# Exploring antibody mutations against a HEAT repeat protein

Our target was a HEAT repeat domain-containing protein from Methanoregulaceae.

Target sequence: MNAGLDHPGEGSSYEQWRTASEMEKEGRSAVAVLIHNLHSDDKWDRIAAADALGNIGDRNTTGPLAKLMLDRDHDVRFATAVALGKLGGATAMQALEQASRDSNHYVRLAAEEALSRLKDGLES

Starting antibody Fv: VH: QVQLVESGGGVVQPGRSLRLSCAASGFTFSDYFMHWVRQAPGKGLEWVALIYGSSGRAYYSDSVKGRFTISRDNSKNTLYLQLKSLRPDDTAVYYCVGKRNYYSREALDHWGQGTLVTVSS VL: DIQMTQSPSSLSASIGDRVTITCRASRHIGDDLNWYQHKPGRAPKLLIYEASNLQAGVPSRFSGSGSGTDFTFTISSLQPEDFATYYCQQDGPDGVAFGGGTKVDIK

Structure prediction before any mutation:
Amino acid sequence: MNAGLDHPGEGSSYEQWRTASEMEKEGRSAVAVLIHNLHSDDKWDRIAAADALGNIGDRNTTGPLAKLMLDRDHDVRFATAVALGKLGGATAMQALEQASRDSNHYVRLAAEEALSRLKDGLES
Amino acid sequence: QVQLVESGGGVVQPGRSLRLSCAASGFTFSDYFMHWVRQAPGKGLEWVALIYGSSGRAYYSDSVKGRFTISRDNSKNTLYLQLKSLRPDDTAVYYCVGKRNYYSREALDHWGQGTLVTVSS
Amino acid sequence: DIQMTQSPSSLSASIGDRVTITCRASRHIGDDLNWYQHKPGRAPKLLIYEASNLQAGVPSRFSGSGSGTDFTFTISSLQPEDFATYYCQQDGPDGVAFGGGTKVDIK
Repeated sequence: MNAGLDHPGEGSSYEQWRTASEMEKEGRSAVAVLIHNLHSDDKWDRIAAADALGNIGDRNTTGPLAKLMLDRDHDVRFATAVALGKLGGATAMQALEQASRDSNHYVRLAAEEALSRLKDGLES
Repeated sequence: QVQLVESGGGVVQPGRSLRLSCAASGFTFSDYFMHWVRQAPGKGLEWVALIYGSSGRAYYSDSVKGRFTISRDNSKNTLYLQLKSLRPDDTAVYYCVGKRNYYSREALDHWGQGTLVTVSS
Repeated sequence: DIQMTQSPSSLSASIGDRVTITCRASRHIGDDLNWYQHKPGRAPKLLIYEASNLQAGVPSRFSGSGSGTDFTFTISSLQPEDFATYYCQQDGPDGVAFGGGTKVDIK
């Protein structure tokens, strides 16, 4: 969000958040568009898409999200680790194990929290 | 309205223990990275510890590793710091700090007013 | 732990002066550097995040620049409410660390 605004304002960042949030409500029908947005030059598009895909829960999106763990921006990697933790499955766990060794400590914490929850669910 | 309220500070002898609490309200506590930051009298700010999630994973400054334990209870919106083996140079005002960068383009940074810990013979 | 060397430790300035504070990290931290204002009896207030981004509600006379190891914080025209202690804070891959602080006093 832009600093200092009561409402995010009329900028492109507001439109991006509103659009991803609306696609999340549409569920699986928006998955192809959200996967495309994972490749946007704007980091906020990539973050919003990762968040929406994690909430939708379509495990077919785990592969694209696992690749996003290589993103240059640690905020994107953080959002991706959270989304992978929501999706689960073997591919997500493998990506999260790599993320537990991320150079950024917030990403490592998110990955380890996600792994702990997924391993607890697997063993229960 | 966002609020962080620390408690549990006081005067203790060296070698003793204290437990600090921080009650949070006005935001989604479980989404936040939670920190303790301290300031000794007449000195600057010093980061102490960081925790995220419920798994108990945490990072500590070298000055407190092995002596302090940070923890949180998301069901009670409460952050804790267990201070063990206290030394006089642990005397400080201890601040509870919440940070959320992931869900916002702007840094969200909430600070409590602090609680004083005095370690003296 | 990363060491943050902040200078000067104190300075005296008049209203309207340009104030410049520097911060050096002991190793490369990209742009993971924040600037805080701290007044006695109050919680620290975030002014600048990620080296150069102005926090919401912070006046535009405050600015930050730099990346890697060398960072600069500037108040373009000092106002009466700006007399405070300022801290840089690294929040990057090796953890969190504050600089030693710079006290800005009235000349």

However plausible they sound, the structures and binding effects that follow were all computed, never measured.

## Methionine in place of H:Phe33

We began with methionine in place of H:Phe33. (H: and L: mark the antibody's heavy and light chains, each numbered sequentially; unprefixed residues are the target's.) The starting antibody had no reliable pose, so this CDR-H1 ring had no contacts we could trust.

The mutation was predicted to weaken binding and was dropped. The pose remained uncertain, leaving no structural explanation.

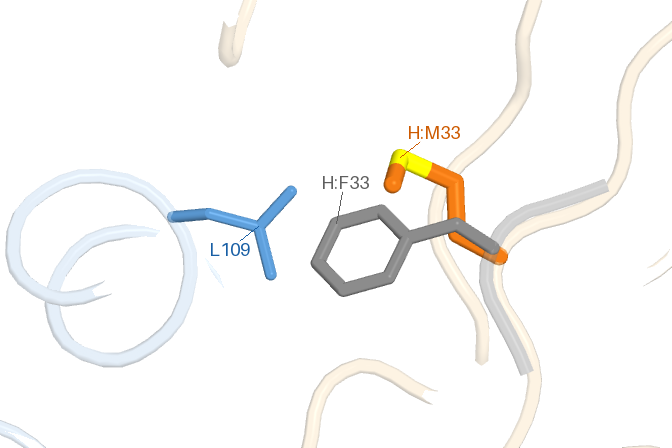
Methionine (orange) in place of H:Phe33 (gray, overlaid on the mutant's pose), near the target's Leu109 (blue). Throughout, dashed lines are the polar contacts of just the one model drawn; the text counts only contacts that most of the models share.

## Isoleucine in place of H:Arg105

Next came isoleucine in place of H:Arg105, in CDR-H3, again with no dependable contacts beforehand.

Predicted binding was essentially unchanged. The isoleucine rested against Pro8 and Trp44, natural partners for a hydrophobic side chain, yet this brought no clear advantage, and we stayed with the starting antibody.

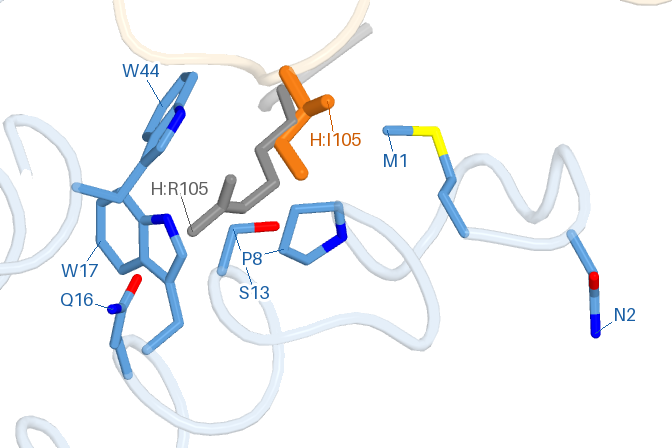
Isoleucine in place of H:Arg105, with target residues including Pro8, Trp17 and Trp44.

## Isoleucine in place of H:Asn101

In the same loop, we tried isoleucine in place of H:Asn101, whose partners were equally uncertain.

This was computed to be favorable, giving a new best design so far. The isoleucine lay against Tyr106, whose ring probably suited a hydrocarbon better than a polar amide.

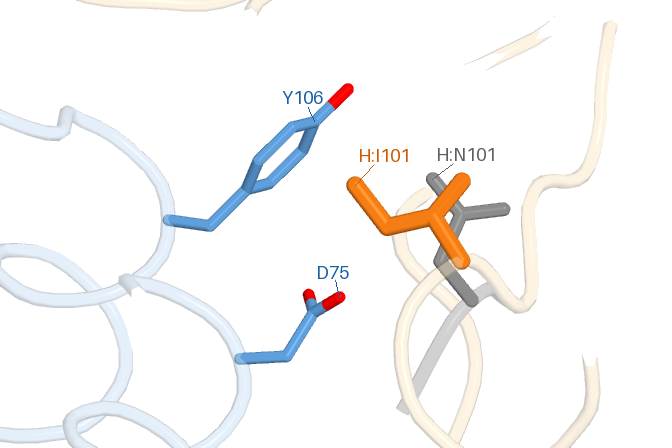
Isoleucine in place of H:Asn101, near Asp75 and Tyr106.

## Phenylalanine in place of L:Pro93

Turning to CDR-L3, we put phenylalanine in place of L:Pro93, which only grazed Ser103.

The mutation was predicted to strengthen binding, and we kept it. The new ring hardly reached Ser103 either, but the neighboring L:Gly92 backbone gained hydrogen bonds to Asn104 and His105. H:Tyr59 also settled against Arg108, while the contacts of H:Tyr52 with Phe78 and H:Ser104 with Pro8 disappeared. Removing the rigid proline may have let the loop fit better.

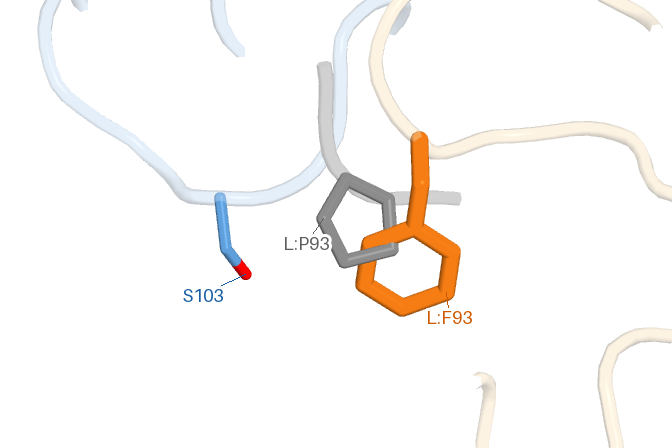
Phenylalanine in place of L:Pro93, beside Ser103.

## Glycine in place of H:Phe33

By now H:Phe33 was nestled against Phe78, Tyr106 and Leu109. What about glycine in its place?

Predicted binding weakened sharply, the pose became unreliable, and the mutant was discarded. Glycine presumably left that hydrophobic patch uncovered. Together with the methionine result, this suggested a preference for the aromatic ring.

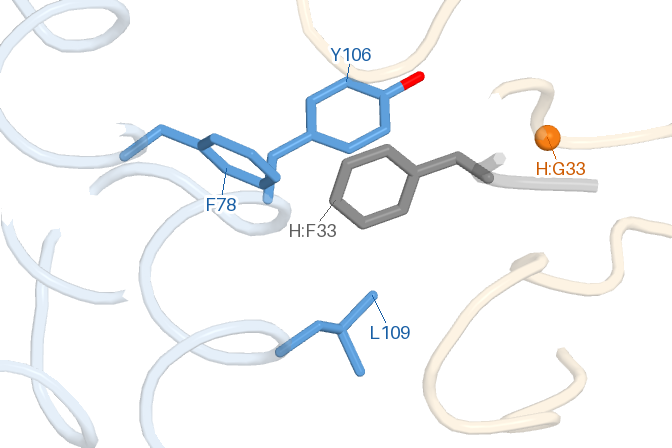
Glycine in place of H:Phe33, with Phe78, Tyr106 and Leu109.

## Phenylalanine in place of H:Tyr59 and H:Tyr102, lysine in place of L:Gly92

This mutant carried phenylalanine in place of both H:Tyr59 and H:Tyr102, plus lysine in place of L:Gly92. In CDR-H2, H:Tyr59 had touched His105, Arg108 and Leu109, hydrogen bonding to the arginine. In CDR-H3, H:Tyr102 had lain among Trp17, Ile47, Phe78 and Ala79. L:Gly92 had supplied backbone hydrogen bonds to Asn104 and His105.

The combination was computed to be strongly unfavorable and was rejected. No trustworthy pose remained. Losing the hydroxyls could have mattered, as could crowding at the glycine position, but we could not separate these effects.

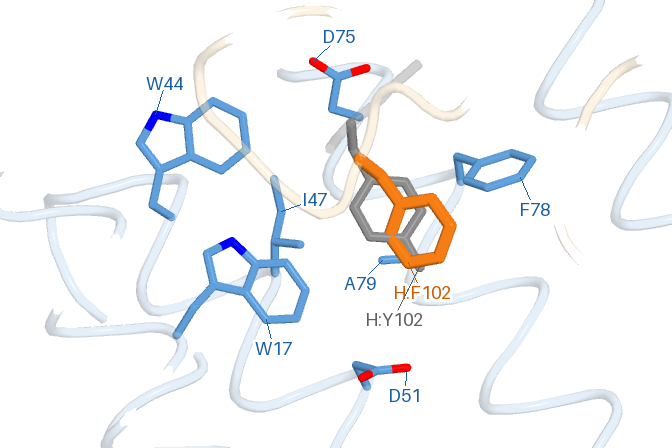
Phenylalanine in place of H:Tyr102, with target residues including Trp17, Ile47, Phe78 and Ala79.

## Phenylalanine in place of H:Asp31, alanine in place of H:Arg57, glutamate in place of H:Tyr59

Here we had phenylalanine in place of H:Asp31, alanine in place of H:Arg57 and glutamate in place of H:Tyr59. The CDR-H1 aspartate had no lasting contact, the CDR-H2 arginine formed a salt bridge with Glu112, and the tyrosine still sat against His105, Arg108 and Leu109.

Together they were predicted to strengthen binding, and all were carried forward. H:Glu59 made a salt bridge with Arg108 and a hydrogen bond to His105, while still touching Leu109. H:Ala57 merely brushed Leu109 and Glu112, H:Phe31 found no stable partner, and L:Phe93 closed up against Ser103. The new charge pairing was a plausible contributor, though no mutation was isolated.

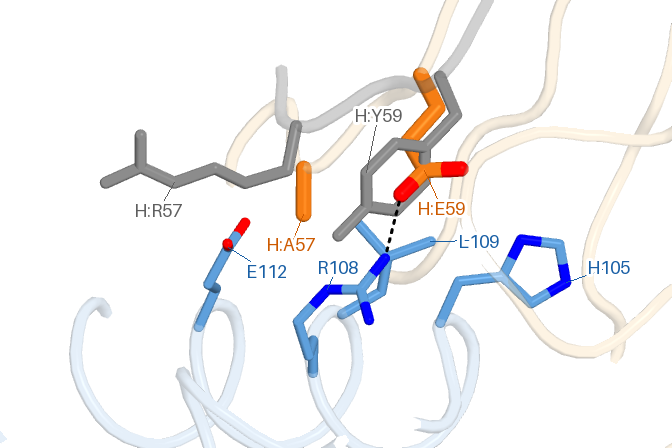
Glutamate in place of H:Tyr59 and alanine in place of H:Arg57, with His105, Arg108, Leu109 and Glu112.

## Tyrosine in place of H:Leu108

We then put tyrosine in place of H:Leu108, a CDR-H3 residue with no persistent target contact.

The computed effect was favorable, and this became the best design so far. The tyrosine stayed clear of the target too. Elsewhere, H:Phe31 reached His7 and Pro8, and H:Ala57 met Glu112, while H:Phe33 lost Leu109, and H:His35 and H:Ile101 lost their packing against Tyr106. The effect may have been indirect; the contacts did not explain it.

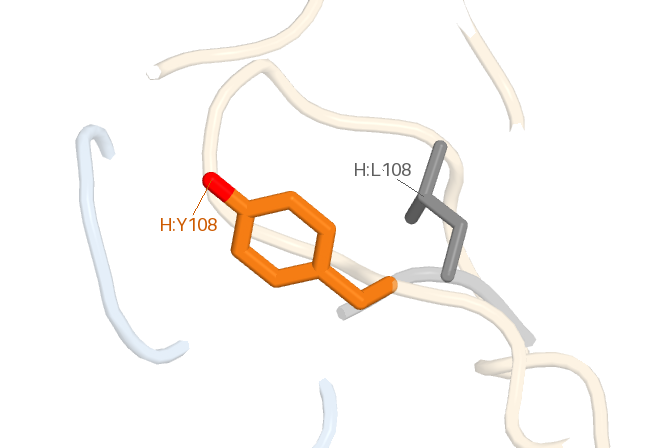
Tyrosine in place of H:Leu108, with no target residue close enough to show.

## Lysine in place of H:Ser54

In CDR-H2, the backbone of H:Ser54 hydrogen bonded to Glu113. We tried lysine in its place.

That was predicted to weaken binding, so the serine stayed. The backbone bond survived, but the lysine's positive charge came close to Arg117, probably causing repulsion. H:Arg100 also lost its hydrogen bond to the His7 backbone.

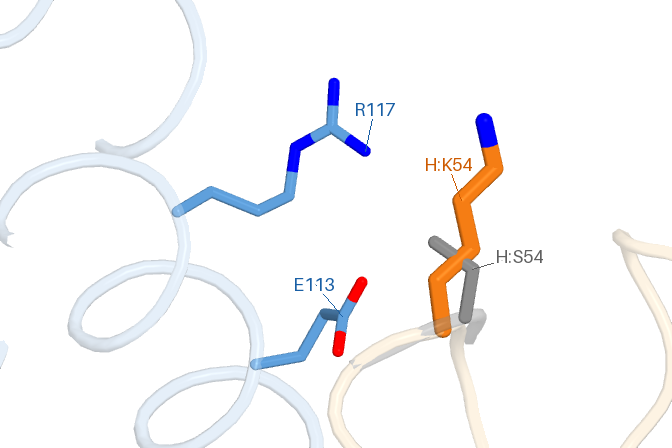
Lysine in place of H:Ser54, near Glu113 and Arg117.

## Lysine in place of H:Glu59

Now consider lysine in place of H:Glu59, which had been hydrogen bonded to His105 and paired with Arg108.

The mutation was computed to be highly unfavorable and was set aside. Those interactions gave way to a positive charge beside Arg108, so attraction had likely become repulsion. L:Gly92 gained a hydrogen bond to His105, but other contacts vanished, including H:Thr28 with Asp6 and H:Tyr102 with Pro8.

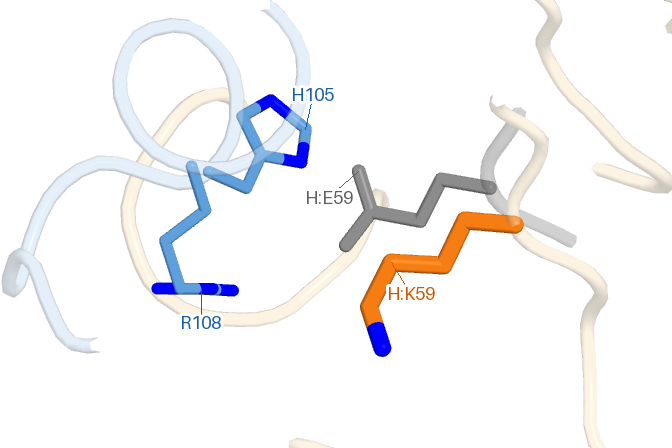
Lysine in place of H:Glu59, near His105 and Arg108.

## Lysine in place of H:Ala57, tyrosine in place of H:Glu59

Another mutant combined lysine in place of H:Ala57, which touched Glu112 and Glu113, with tyrosine in place of H:Glu59, the partner of His105 and Arg108.

The pair was predicted to weaken binding greatly, and we kept neither. The lysine lay against Leu109 and Glu112 without forming a salt bridge, and the tyrosine offered Arg108 a hydrogen bond but no opposite charge. The pose shifted, recovering contacts with Tyr106 and Leu109 while losing those of H:Thr28 and H:Phe31 with Asp6, His7 and Pro8. Added bulk or the missing acid could have been responsible.

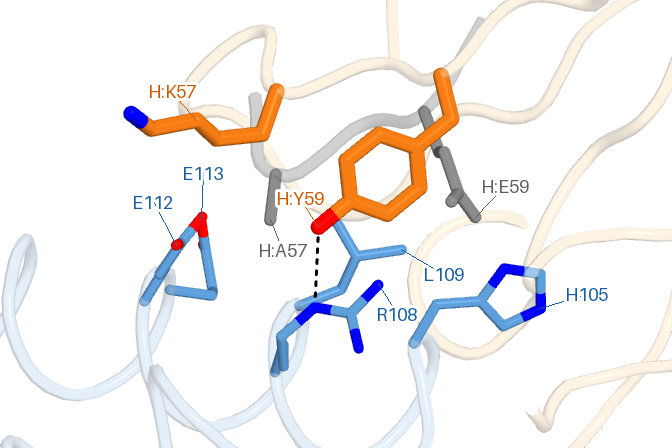
Lysine in place of H:Ala57 and tyrosine in place of H:Glu59, with His105, Arg108, Leu109, Glu112 and Glu113.

## Arginine in place of H:Ser55, serine in place of L:Asp32

Next we paired arginine in place of H:Ser55 with serine in place of L:Asp32. The CDR-H2 serine had hydrogen bonded to Glu113 through both backbone and side chain; the CDR-L1 aspartate had only skimmed His74 and Asn104.

This mutant was computed to be favorable and became the best design so far. H:Arg55 retained the backbone bond, stretched along Glu113, Ser116 and Arg117, hydrogen bonded to Ser116 and formed a salt bridge with Asp120. L:Ser32 made no sustained contact. H:Tyr102 picked up Ala79, while L:Gly92 lost its backbone bond to His105. The arginine's reach offered a likely explanation, although it was not tested alone.

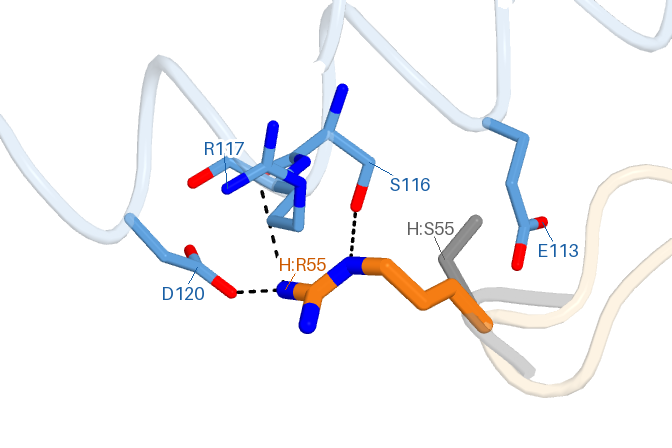
Arginine in place of H:Ser55, with Glu113, Ser116, Arg117 and Asp120.

## Arginine in place of H:Phe33, lysine in place of H:Ala57

We also tried arginine in place of H:Phe33, then resting on Phe78 and Tyr106, together with lysine in place of H:Ala57, which touched Leu109 and Glu113.

Binding was predicted to weaken drastically, and both were dropped. With no credible pose, we could only infer that charge suited the aromatic patch poorly, that lysine crowded its neighbors, or both.

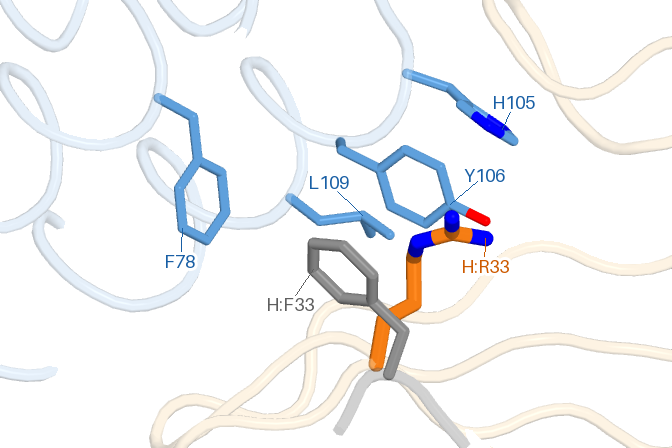
Arginine in place of H:Phe33, overlaid on the earlier pose with Phe78, His105, Tyr106 and Leu109.

## Serine in place of H:Arg55, threonine in place of L:Ala51

This mutant had serine in place of H:Arg55, which spanned the helix from Glu113 to Asp120, and threonine in place of L:Ala51, a CDR-L2 residue without a regular target contact.

The computed result was very unfavorable, and neither mutation was retained. The serine bonded only to Glu113, and the threonine stayed off the target. Packing around Phe78, Tyr106 and Leu109 was reshuffled. Losing the arginine's interactions seemed the likelier cause, but an indirect effect of the threonine remained possible.

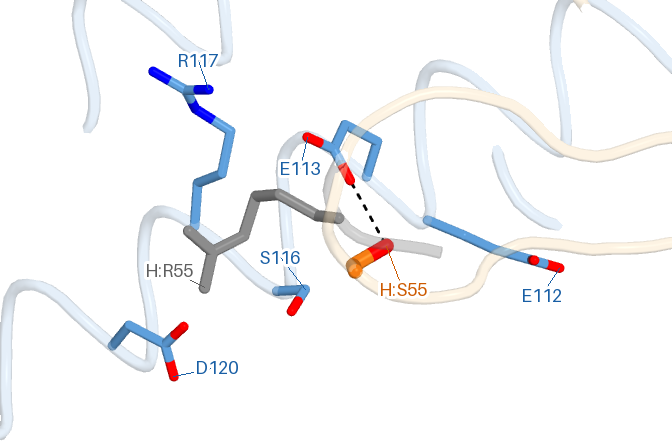
Serine in place of H:Arg55, with Glu112, Glu113, Ser116, Arg117 and Asp120.

## What this target wants from a binder

The best design overall was the mutant that introduced H:Arg55 and L:Ser32. It also carried H:Phe31, H:Ala57, H:Glu59, H:Ile101, H:Tyr108 and L:Phe93. It had a confidently modelled interface and was predicted to bind far more strongly than the starting antibody.

Final antibody Fv: VH: QVQLVESGGGVVQPGRSLRLSCAASGFTFSFYFMHWVRQAPGKGLEWVALIYGSRGAAEYSDSVKGRFTISRDNSKNTLYLQLKSLRPDDTAVYYCVGKRIYYSREAYDHWGQGTLVTVSS VL: DIQMTQSPSSLSASIGDRVTITCRASRHIGDSLNWYQHKPGRAPKLLIYEASNLQAGVPSRFSGSGSGTDFTFTISSLQPEDFATYYCQQDGFDGVAFGGGTKVDIK

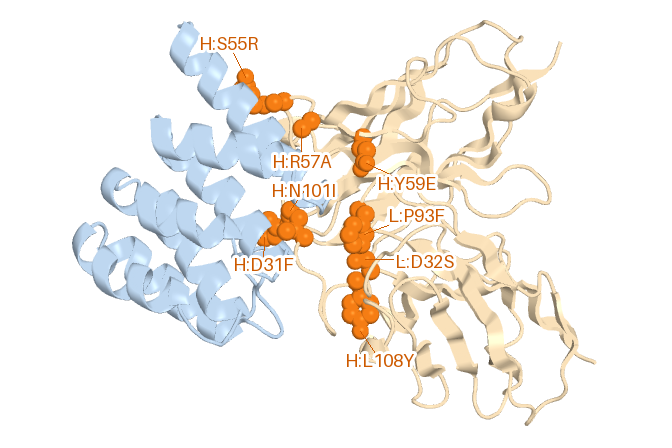
The final complex, with the target pale blue, the antibody pale orange and the mutated side chains as orange spheres.

So what did the predictions favor? At the center, they favored aromatic and hydrophobic side chains: H:Phe33, H:Leu50, H:Tyr52 and H:Ile101 together covered Phe78, Tyr106 and Leu109. H:Tyr102 lay against a neighboring surface that included Trp17, Trp44 and Ile47, and H:Phe31 met Asp6, His7 and Pro8.

Around that core, they favored carefully placed polar groups. An acid suited the His105 and Arg108 region, where H:Glu59 ended up hydrogen bonded to His105 and L:Asp94 supplied the salt bridge to Arg108. The backbone of L:Gly92 and L:Phe93 bonded to Asn104, His105 and Arg108. The preferred design also had a long, basic H:Arg55 reaching Asp120 and a small H:Ala57, though neither was tested in isolation.

The predictions argued against giving up the ring of H:Phe33, and against lysine in place of H:Ser54 or H:Glu59, where it faced the target's own arginines. Positive charge appeared useful where it could reach an acidic partner, and shifting it by just one position could leave it facing a like charge instead.